Student: The target is 2-dehydro-3-deoxy-6-phosphogalactonate aldolase from Gammaproteobacteria.

Target sequence: MNKLFSQYLQQNPIIAILRGIQPQNCLAISQILYDLGIRIIEVPLNSPNPFISIQRLADTFQHKAIIGAGTVLTDQQVEQVYQAGGKIIIAPNLDLQVGIAAKQRQMLWLPGVFTPSEAFLALNHGADALKIFPAEAISPQTIKAWRTVLPVTSKLIAVGGINHHNIHLYLTYCDGIGIGNGLFNVGDDTATVLNKTKSILQTIN

Starting nanobody, numbered sequentially along the chain: DVQLVESGGGLVQPGGSLRLSCAASESISSIRYLAWYRQGPGEQRELVAVINKYGDSRYADSVKGRFTISRDNAKNMVYLLMSNLRPEDTAVYYCNRKFFEPWGQGTQVTVSS

Predicted complex (target, then binder):
């Protein structure tokens, strides 16, 4: 799982965040993202019926993309994502019980961190990548400074406030970028998602 | 299908220098990560250095300050300049896109006292 995650980031560094997606819309929206080259998709658990959306996405994109959940705050939620067929656990914070639950199920675990101490604690407990959140509150130059002490193999994912104007600044020092409303807002149709996603992808190519 | 061919290895004394080269069959300008790995006798392959498409480079602690990775997109070349070589640097060195298979044949570097 970690090797496939790394290959997908190399091919396309965008993790799509479908906050607020309805189950009836998740397949059509995600097919657009997939066709444009996105291979990692999360459904935040504060979305409507998120486990139904995760299950539909996991069933459809099995072996083609990595599907999972964001805003995962408890080990019970990790189990629910696992039962829905999700394979990636993304959190806004560093909770070791969430991490333990994810790693016991051989899932990817991406905890939220904002300091080097949190980053090392997460890595020491098996984090597959570090979600730097909210990224807009930390300069790209500060992230560069973290790189001087973090293992060369560590993966950094910047999330929060990233748009087509600043994405290249964060990609200079990060391995991936999590994007929500730059790709999808509640109420967007497939044409809108297509245009937004093309705009982001053109900026990083 | 980018083919990557390593060269420039050889026998060198401790404290010596070598420059490894990696020739690509196609343009590398859009490749996000290019990397050098090494595999010593009986060891697992390890990441030594990586450079992204923006020119940012990162190094394993064991080589930091001694090795320099660079990329020349106009020539489709990746380089590893190795300085102050130690016997522990003895390995087959591989150039690849980060996290991708298959591997090339590599180039042997031998550092002997």
């Amino acid at each position: 799982m970690n090797k496939l995650f790394s290959q997908y980031l190399q091919q396309n560094p965008i993790i799509a965040i479908l906050r607020g997606i309805q189950p009836q819309n998740c397949l059509a929206i995600s097919q657009i993202l997939y066709d444009l080259g996105i291979r990692i998709i999360e459904v935040p658990l504060n979305s409507p019926n998120p486990f139904i959306s995760i299950q539909r996405l996991a069933d459809t994109f099995q072996h083609k993309a990595i599907i999972g959940a964001g805003t995962v705050l408890t080990d019970q939620q990790v189990e629910q994502v696992y039962q829905a067929g999700g394979k990636i656990i993304i959190a806004p914070n560093l909770d070791l019980q969430v991490g333990i639950a994810a790693k016991q199920r051989q899932m990817l675990w991406l905890p939220g961190v904002f300091t080097p101490s949190e980053a090392f604690l997460a890595l020491n407990h098996g984090a597959d990548a570090l979600k730097i959140f909210p990224a807009e509150a930390i300069s790209p130059q500060t992230i560069k400074a973290w790189r001087t002490v973090l293992p060369v193999t560590s993966k950094l994912i910047a999330v929060g406030g990233i748009n087509h104007h600043n994405i290249h600044l964060y990609l200079t020092y990060c391995d991936g970028i999590g994007i929500g409303n730059g790709l999808f807002n509640v109420g967007d149709d497939t044409a809108t998602v297509l245009n937004k996603t093309k705009s982001i992808l053109q900026t990083i190519n | 299908d980018v083919q990557l061919v390593e060269s420039g290895g050889g026998l060198v004394q401790p404290g010596g220098s070598l420059r490894l080269s990696c020739a690509a069959s196609e343009s590398i300008s859009s490749i996000r990560y290019l990397a050098w790995y090494r595999q010593g006798p009986g060891e697992q392959r390890e990441l030594v250095a990586v450079i992204n498409k923006y020119g940012d480079s990162r190094y394993a602690d064991s080589v930091k300050g001694r090795f320099t990775i660079s990329r020349d997109n106009a020539k489709n070349m990746v380089y590893l300049l190795m300085s102050n070589l130690r016997p522990e640097d003895t390995a087959v060195y591989y150039c690849n896109r980060k996290f991708f298979e298959p591997w090339g044949q590599g180039t042997q570097v031998t550092v002997s006292s």

Tutor: All the structures and binding outcomes here are computed predictions, not assay measurements.

Student: The first candidate combines Y54L in CDR2 with F100Q in CDR3. How does it fare?

Tutor: It is expected to be a much weaker binder than the start. The nanobody's Tyr54 rests against the target's Leu171 and Thr172, and its Phe100 against the target's Gln10 and Gln11. With both rings gone, no reliable binding arrangement emerges, and we cannot separate the two effects.

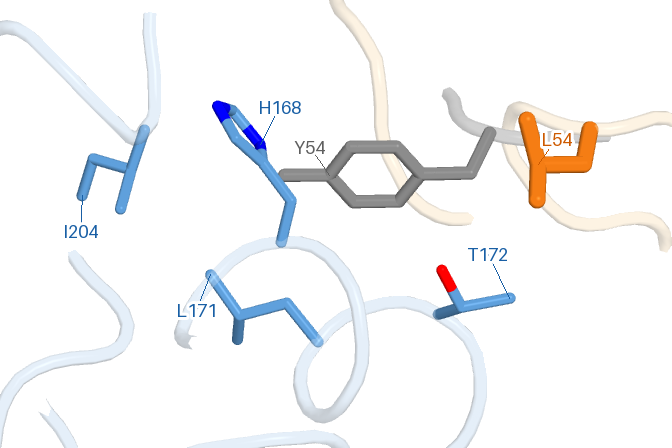
Y54L beside the target's Leu171 and Thr172, with the old side chain gray, the new one orange and target residues blue. In every panel, a dashed line is a polar contact in that particular model; a bond that most other predictions lack is treated as absent in the text.

Student: What about Y54E with Y59F, both in CDR2?

Tutor: Again, expect a far weaker binder, with no dependable placement on the target. Glutamate brings a charge where the ring met the target's greasy Leu171, plausibly a poor match. The nanobody's Tyr59 only grazes the target's Val152, but losing its hydroxyl could matter too.

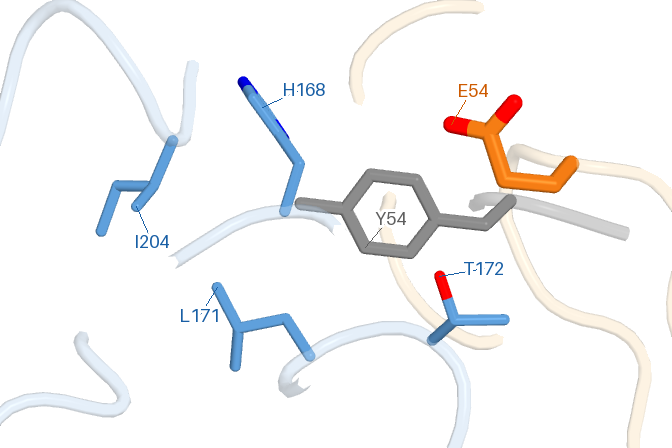
Y54E near the target's Leu171 and Thr172.

Student: And R58V in CDR2 together with F100Q?

Tutor: A much weaker binder is expected, and its position is uncertain. The nanobody's Arg58 forms a salt bridge with the target's Asp175 and lies against the target's Arg147, despite their like charges. Valine has neither that reach nor the charge, though the ring at 100 is lost as well.

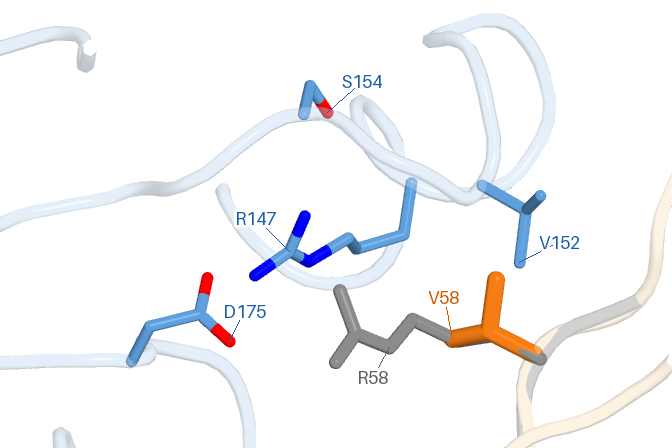
R58V overlaid on the earlier design's pose, near the target's Arg147 and Asp175.

Student: What does Y54F do alone?

Tutor: It is expected to make the nanobody a weaker binder. Phenylalanine sits against the target's Leu171 and Thr172 just as tyrosine does, so the contacts don't explain the drop. The hydroxyl, the only chemical difference, apparently contributes something.

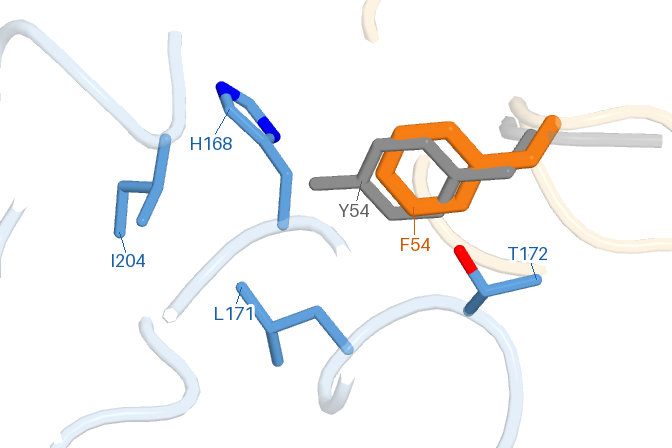
Y54F with the target's Leu171 and Thr172.

Student: How about R32F in CDR1?

Tutor: That candidate is expected to be a far weaker binder. The nanobody's Arg32 lies along the target's Gln10 and Pro13, whereas the phenylalanine version has no convincing bound structure. Perhaps a rigid ring cannot replace a flexible chain with a charged tip.

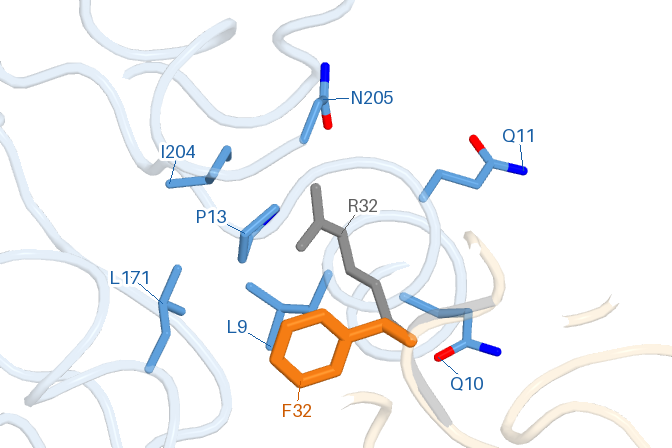
R32F overlaid on the earlier design's pose, near the target's Gln10 and Pro13.

Student: What happens with F100Q by itself?

Tutor: Predicted binding stays about the same, so the start remains the running best. Gln100 keeps no lasting hold on the target where the ring met Gln10 and Gln11, and the nanobody's Glu101 stops leaning on the target's Lys3. Those contacts seem dispensable, which points to Y54L and R58V as the likelier culprits in the earlier pairs.

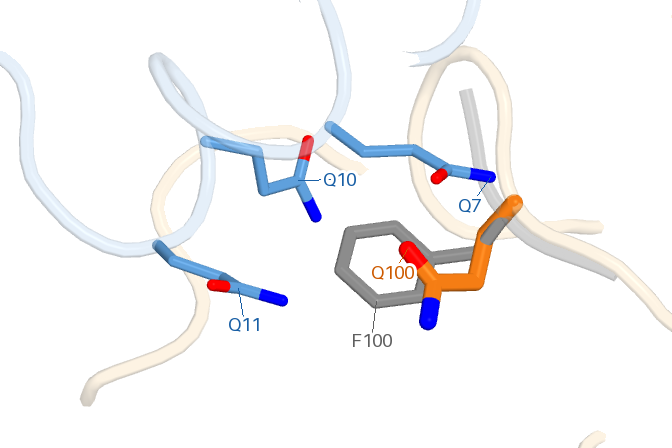
F100Q beside the target's Gln7, Gln10 and Gln11.

Student: What if Y54R is paired with Y59T?

Tutor: The pair is expected to give a much weaker binder, which cannot be placed with confidence. The nanobody loses the ring covering the target's Leu171 and Thr172, along with the one brushing its Val152. Arginine may suit that patch poorly, but either mutation could be responsible.

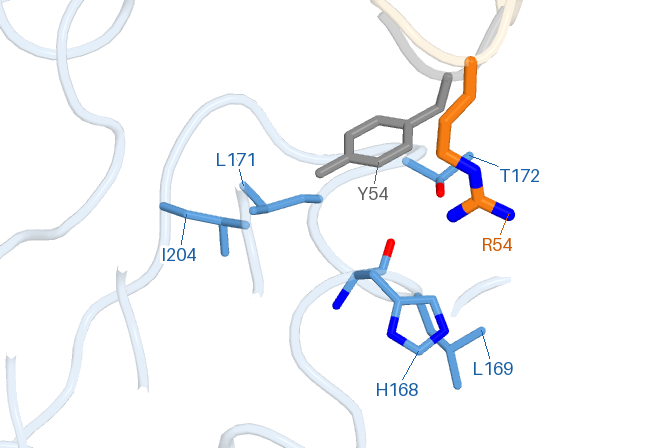
Y54R overlaid on the earlier design's pose, near the target's Leu171 and Thr172.

Student: And R32Q?

Tutor: Expect a far weaker binder, with no trustworthy model of the complex. Glutamine is flexible and polar, but shorter than arginine and neutral. Since phenylalanine also fares badly, the site by the target's Gln10 and Pro13 probably favors arginine's length, its charge or both.

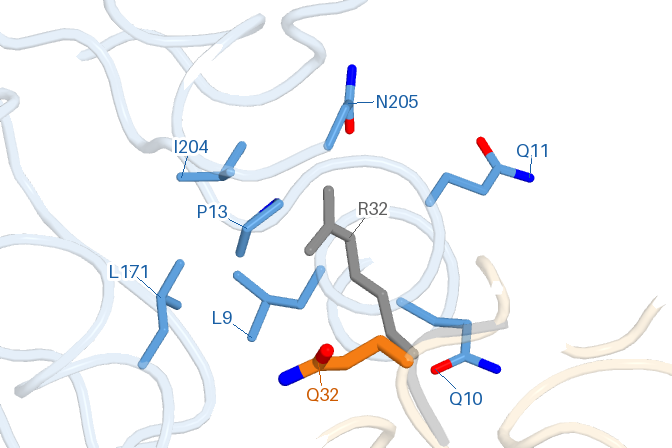
R32Q overlaid on the earlier design's pose, near the target's Gln10 and Pro13.

Student: What does Y33K do, next door in CDR1?

Tutor: A weaker binder is expected. The nanobody's Tyr33 rests on the target's Gln10 and hydrogen-bonds to its Asp175 and the backbone of its Cys174. Lysine keeps a bond from its own backbone to Gln10 and forms a salt bridge with Asp175, but loses the rest. The nanobody's Arg58 also gains a hydrogen bond to the target's Val152 backbone. Its Arg58 and Lys98 already pair with Asp175, so more positive charge may crowd the site.

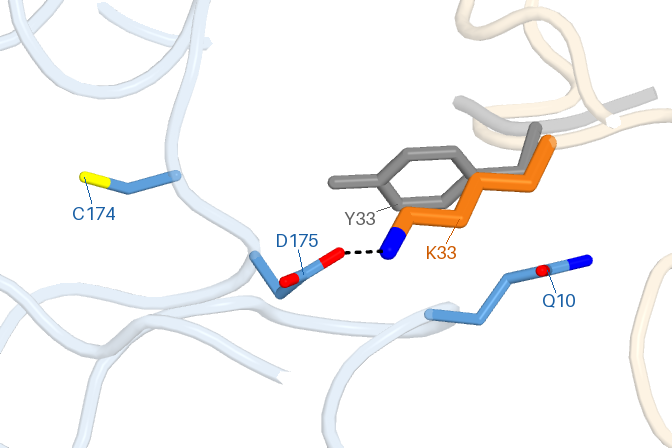
Y33K with the target's Gln10, Cys174 and Asp175.

Student: How does R58Q fare?

Tutor: It is expected to be a much weaker binder, and its placement is unresolved. Glutamine can hydrogen-bond but cannot reproduce the salt bridge to the target's Asp175. With only one mutation involved, this is direct evidence that the nanobody's Arg58 matters.

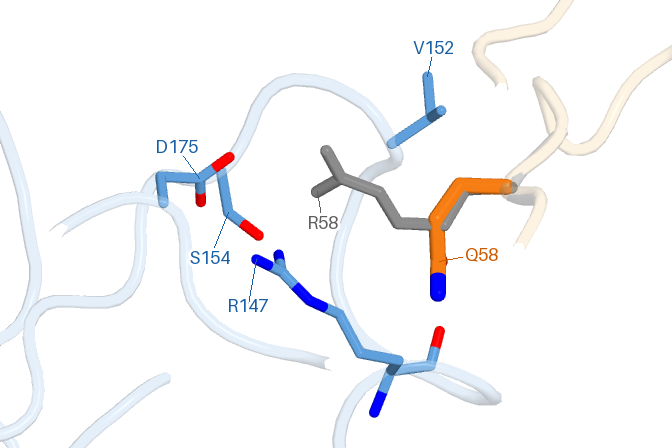
R58Q overlaid on the earlier design's pose, near the target's Arg147 and Asp175.

Student: What about Y33Q?

Tutor: This one is expected to be a stronger binder and becomes the running best. Gln33 keeps the backbone bond to the target's Gln10 and a hydrogen bond to its Asp175, giving up the ring's packing and the Cys174 bond. The nanobody's Phe100 now reaches the target's Gln7, while Glu101 no longer lies against the target's Lys3. Lysine loses the same tyrosine contacts, so a smaller, neutral partner for Asp175 may be the advantage.

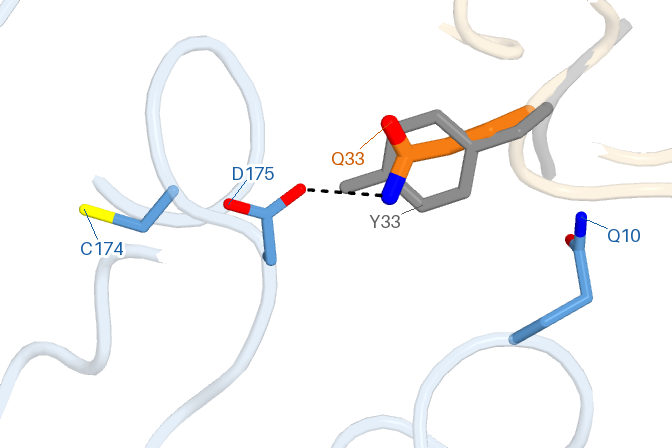
Y33Q with the target's Gln10, Cys174 and Asp175.

Student: Keeping Y33Q, what does K98L in CDR3 do?

Tutor: A stronger binder is expected, and the running best now carries both mutations. Lys98 had a salt bridge to the target's Asp175 and a backbone hydrogen bond to its Gln10; leucine instead nestles against Gln10. The nanobody's Gln33 switches from backbone to side chain in bonding Gln10, and its Arg58 settles against the target's Val152, hydrogen-bonding to that backbone. Burying a charge is costly, so with Asp175 already partnered, the lysine may have cost more than it returned.

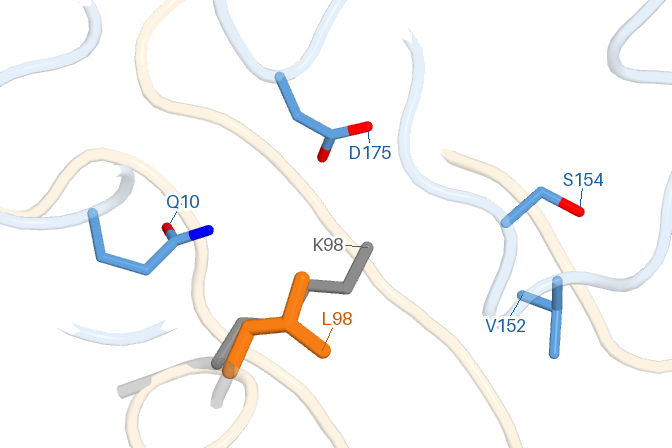
K98L near the target's Gln10 and Asp175.

Student: And R32L on that background?

Tutor: The candidate is expected to be a weaker binder than the running best. Leucine keeps arginine's contact with the target's Pro13 but not with its Gln10, and the nanobody's Gln33 loses its hydrogen bond to Gln10 too. A short, greasy side chain seems to do only part of arginine's job.

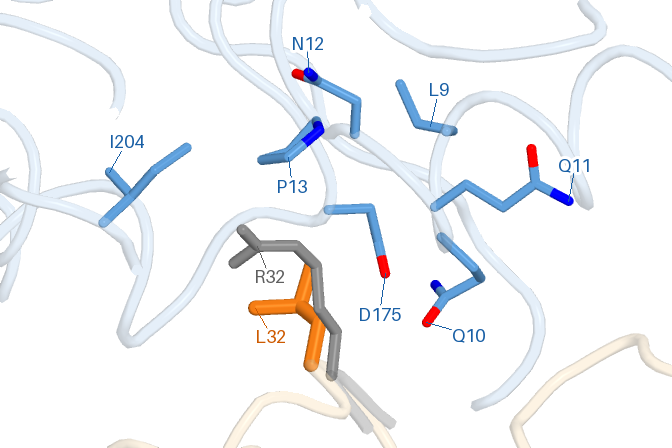
R32L beside the target's Gln10 and Pro13.

Student: What about F100S?

Tutor: It is expected to be about as strong a binder, and is not carried forward. Serine makes no persistent contact where phenylalanine met the target's Gln7 and Gln10. The nanobody's Phe99 picks up the target's Thr153, while Gln33 loses its bond to the target's Gln10. As with F100Q, removing this ring appears to cost little.

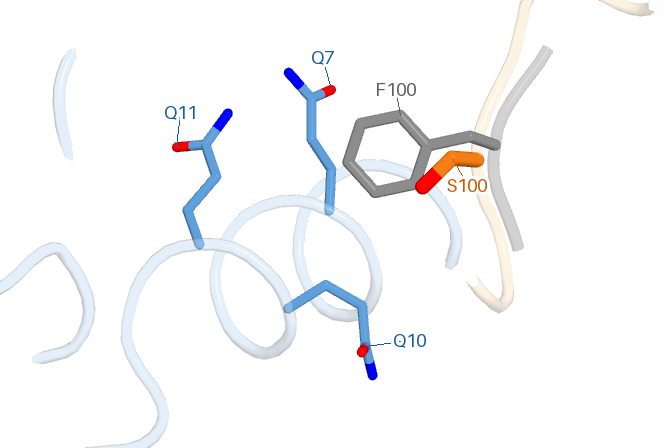
F100S beside the target's Gln7, Gln10 and Gln11.

Student: How do D56A in CDR2 and F100W fare together?

Tutor: They are expected to yield a stronger binder, and both join the running best. The nanobody's Asp56 lay against the target's Tyr173, and alanine touches Thr172 as well. Trp100 rests on the target's Gln7 and Gln11, where phenylalanine had Gln7 and Gln10. Shedding a charge that had no salt bridge could help, as could a broader ring, but neither mutation appears alone to settle it.

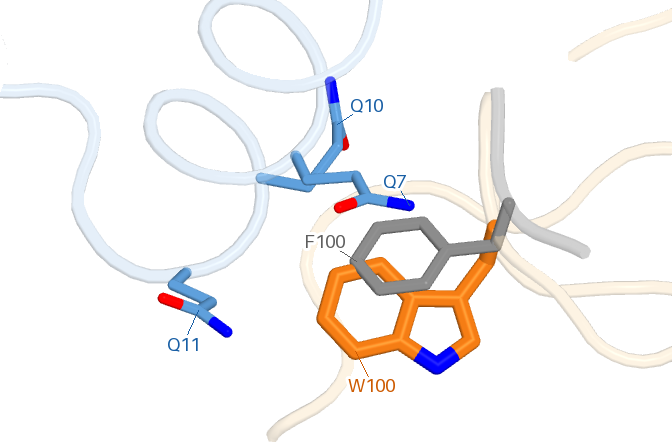
F100W with the target's Gln7, Gln10 and Gln11.

Student: What about V50I with R58N, both in CDR2?

Tutor: Expect a far weaker binder than the running best, with no credible bound arrangement. The nanobody's Val50 only skims the target's Val152, whereas Arg58 engages the target's Arg147, Val152 and Asp175. Short, neutral asparagine is unlikely to span them. That fits the other replacements of Arg58, though the bulkier isoleucine may contribute.

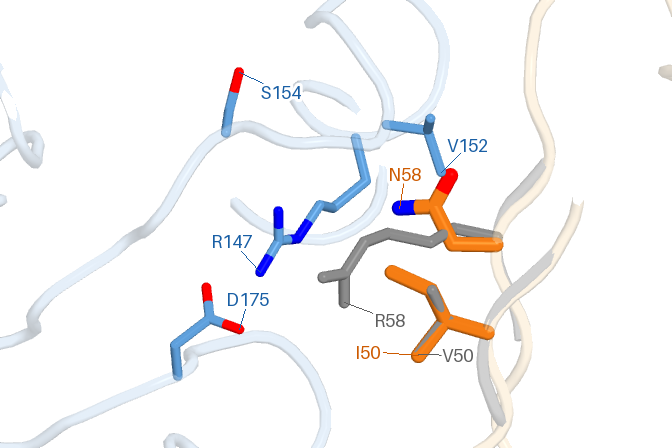
R58N and V50I overlaid on the earlier design's pose, near the target's Arg147, Val152 and Asp175.

Student: And Y54D?

Tutor: It is expected to be a weaker binder. Aspartate hydrogen-bonds to the target's Thr172 but loses the ring's packing on Leu171 and Thr172. The nanobody's Lys53, Ala56 and Leu98 also lose contacts with the target's Ile204, Thr172 and Gln10, respectively. Its Arg32 gains a bond to the target's Leu9 backbone, but the new hydrogen bonds apparently don't repay those losses.

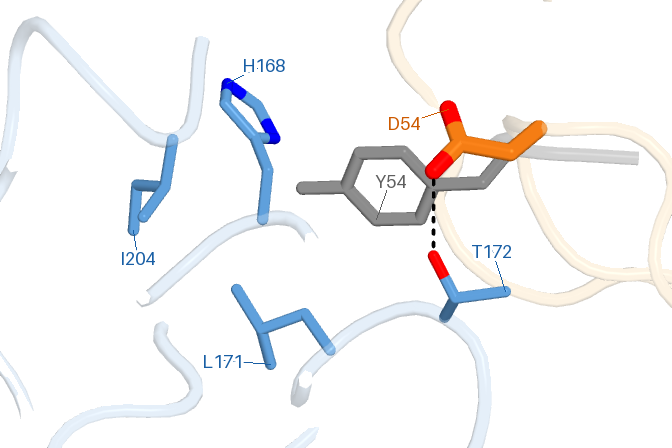
Y54D with the target's Leu171 and Thr172.

Student: Which design comes out best overall?

Tutor: The one carrying Y33Q, D56A, K98L and F100W. It is expected to be a much stronger binder than the start, and its interface is predicted with confidence.

Its sequence is: DVQLVESGGGLVQPGGSLRLSCAASESISSIRQLAWYRQGPGEQRELVAVINKYGASRYADSVKGRFTISRDNAKNMVYLLMSNLRPEDTAVYYCNRLFWEPWGQGTQVTVSS

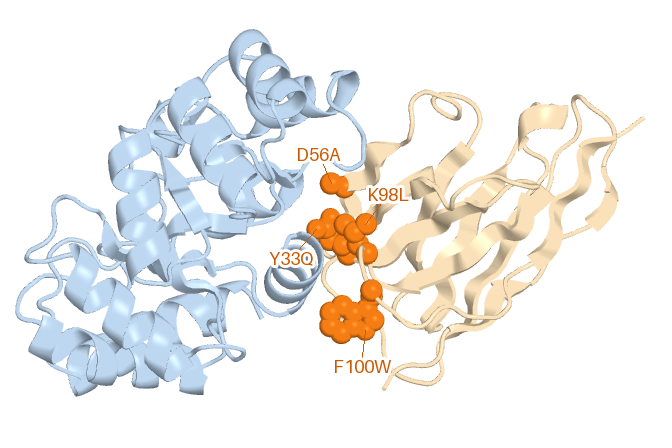
The whole final complex, with the target pale blue, the nanobody pale orange and the side chains that differ from the start as orange spheres.

Student: So what does this target want from a binder?

Tutor: The predictions favor keeping the nanobody's Arg58, which pairs with the target's Asp175 and lies against Arg147 and Val152, and its Arg32, which in the best design meets the target's Pro13 and hydrogen-bonds to the Ile204 backbone. They also favor tyrosine at 54, hydroxyl included, over the target's Leu171 and Thr172. Every candidate that replaces one of these three is expected to be a weaker binder.

Around the target's Gln10 and Asp175, they favor neutral side chains: glutamine at the nanobody's position 33 for hydrogen bonds, and leucine at 98 for packing. Alanine at 56 and tryptophan at 100 are favored as a pair, although position 100 also tolerates glutamine or serine. The nanobody's Leu47, Asn52, Lys53, Lys64, Phe99 and Glu101 touch the target too, but are never varied, so their importance is unknown.

What the predictions discourage is replacing either arginine with a neutral residue, giving up Tyr54, or crowding the target's Asp175 with lysines, even when they offer a salt bridge.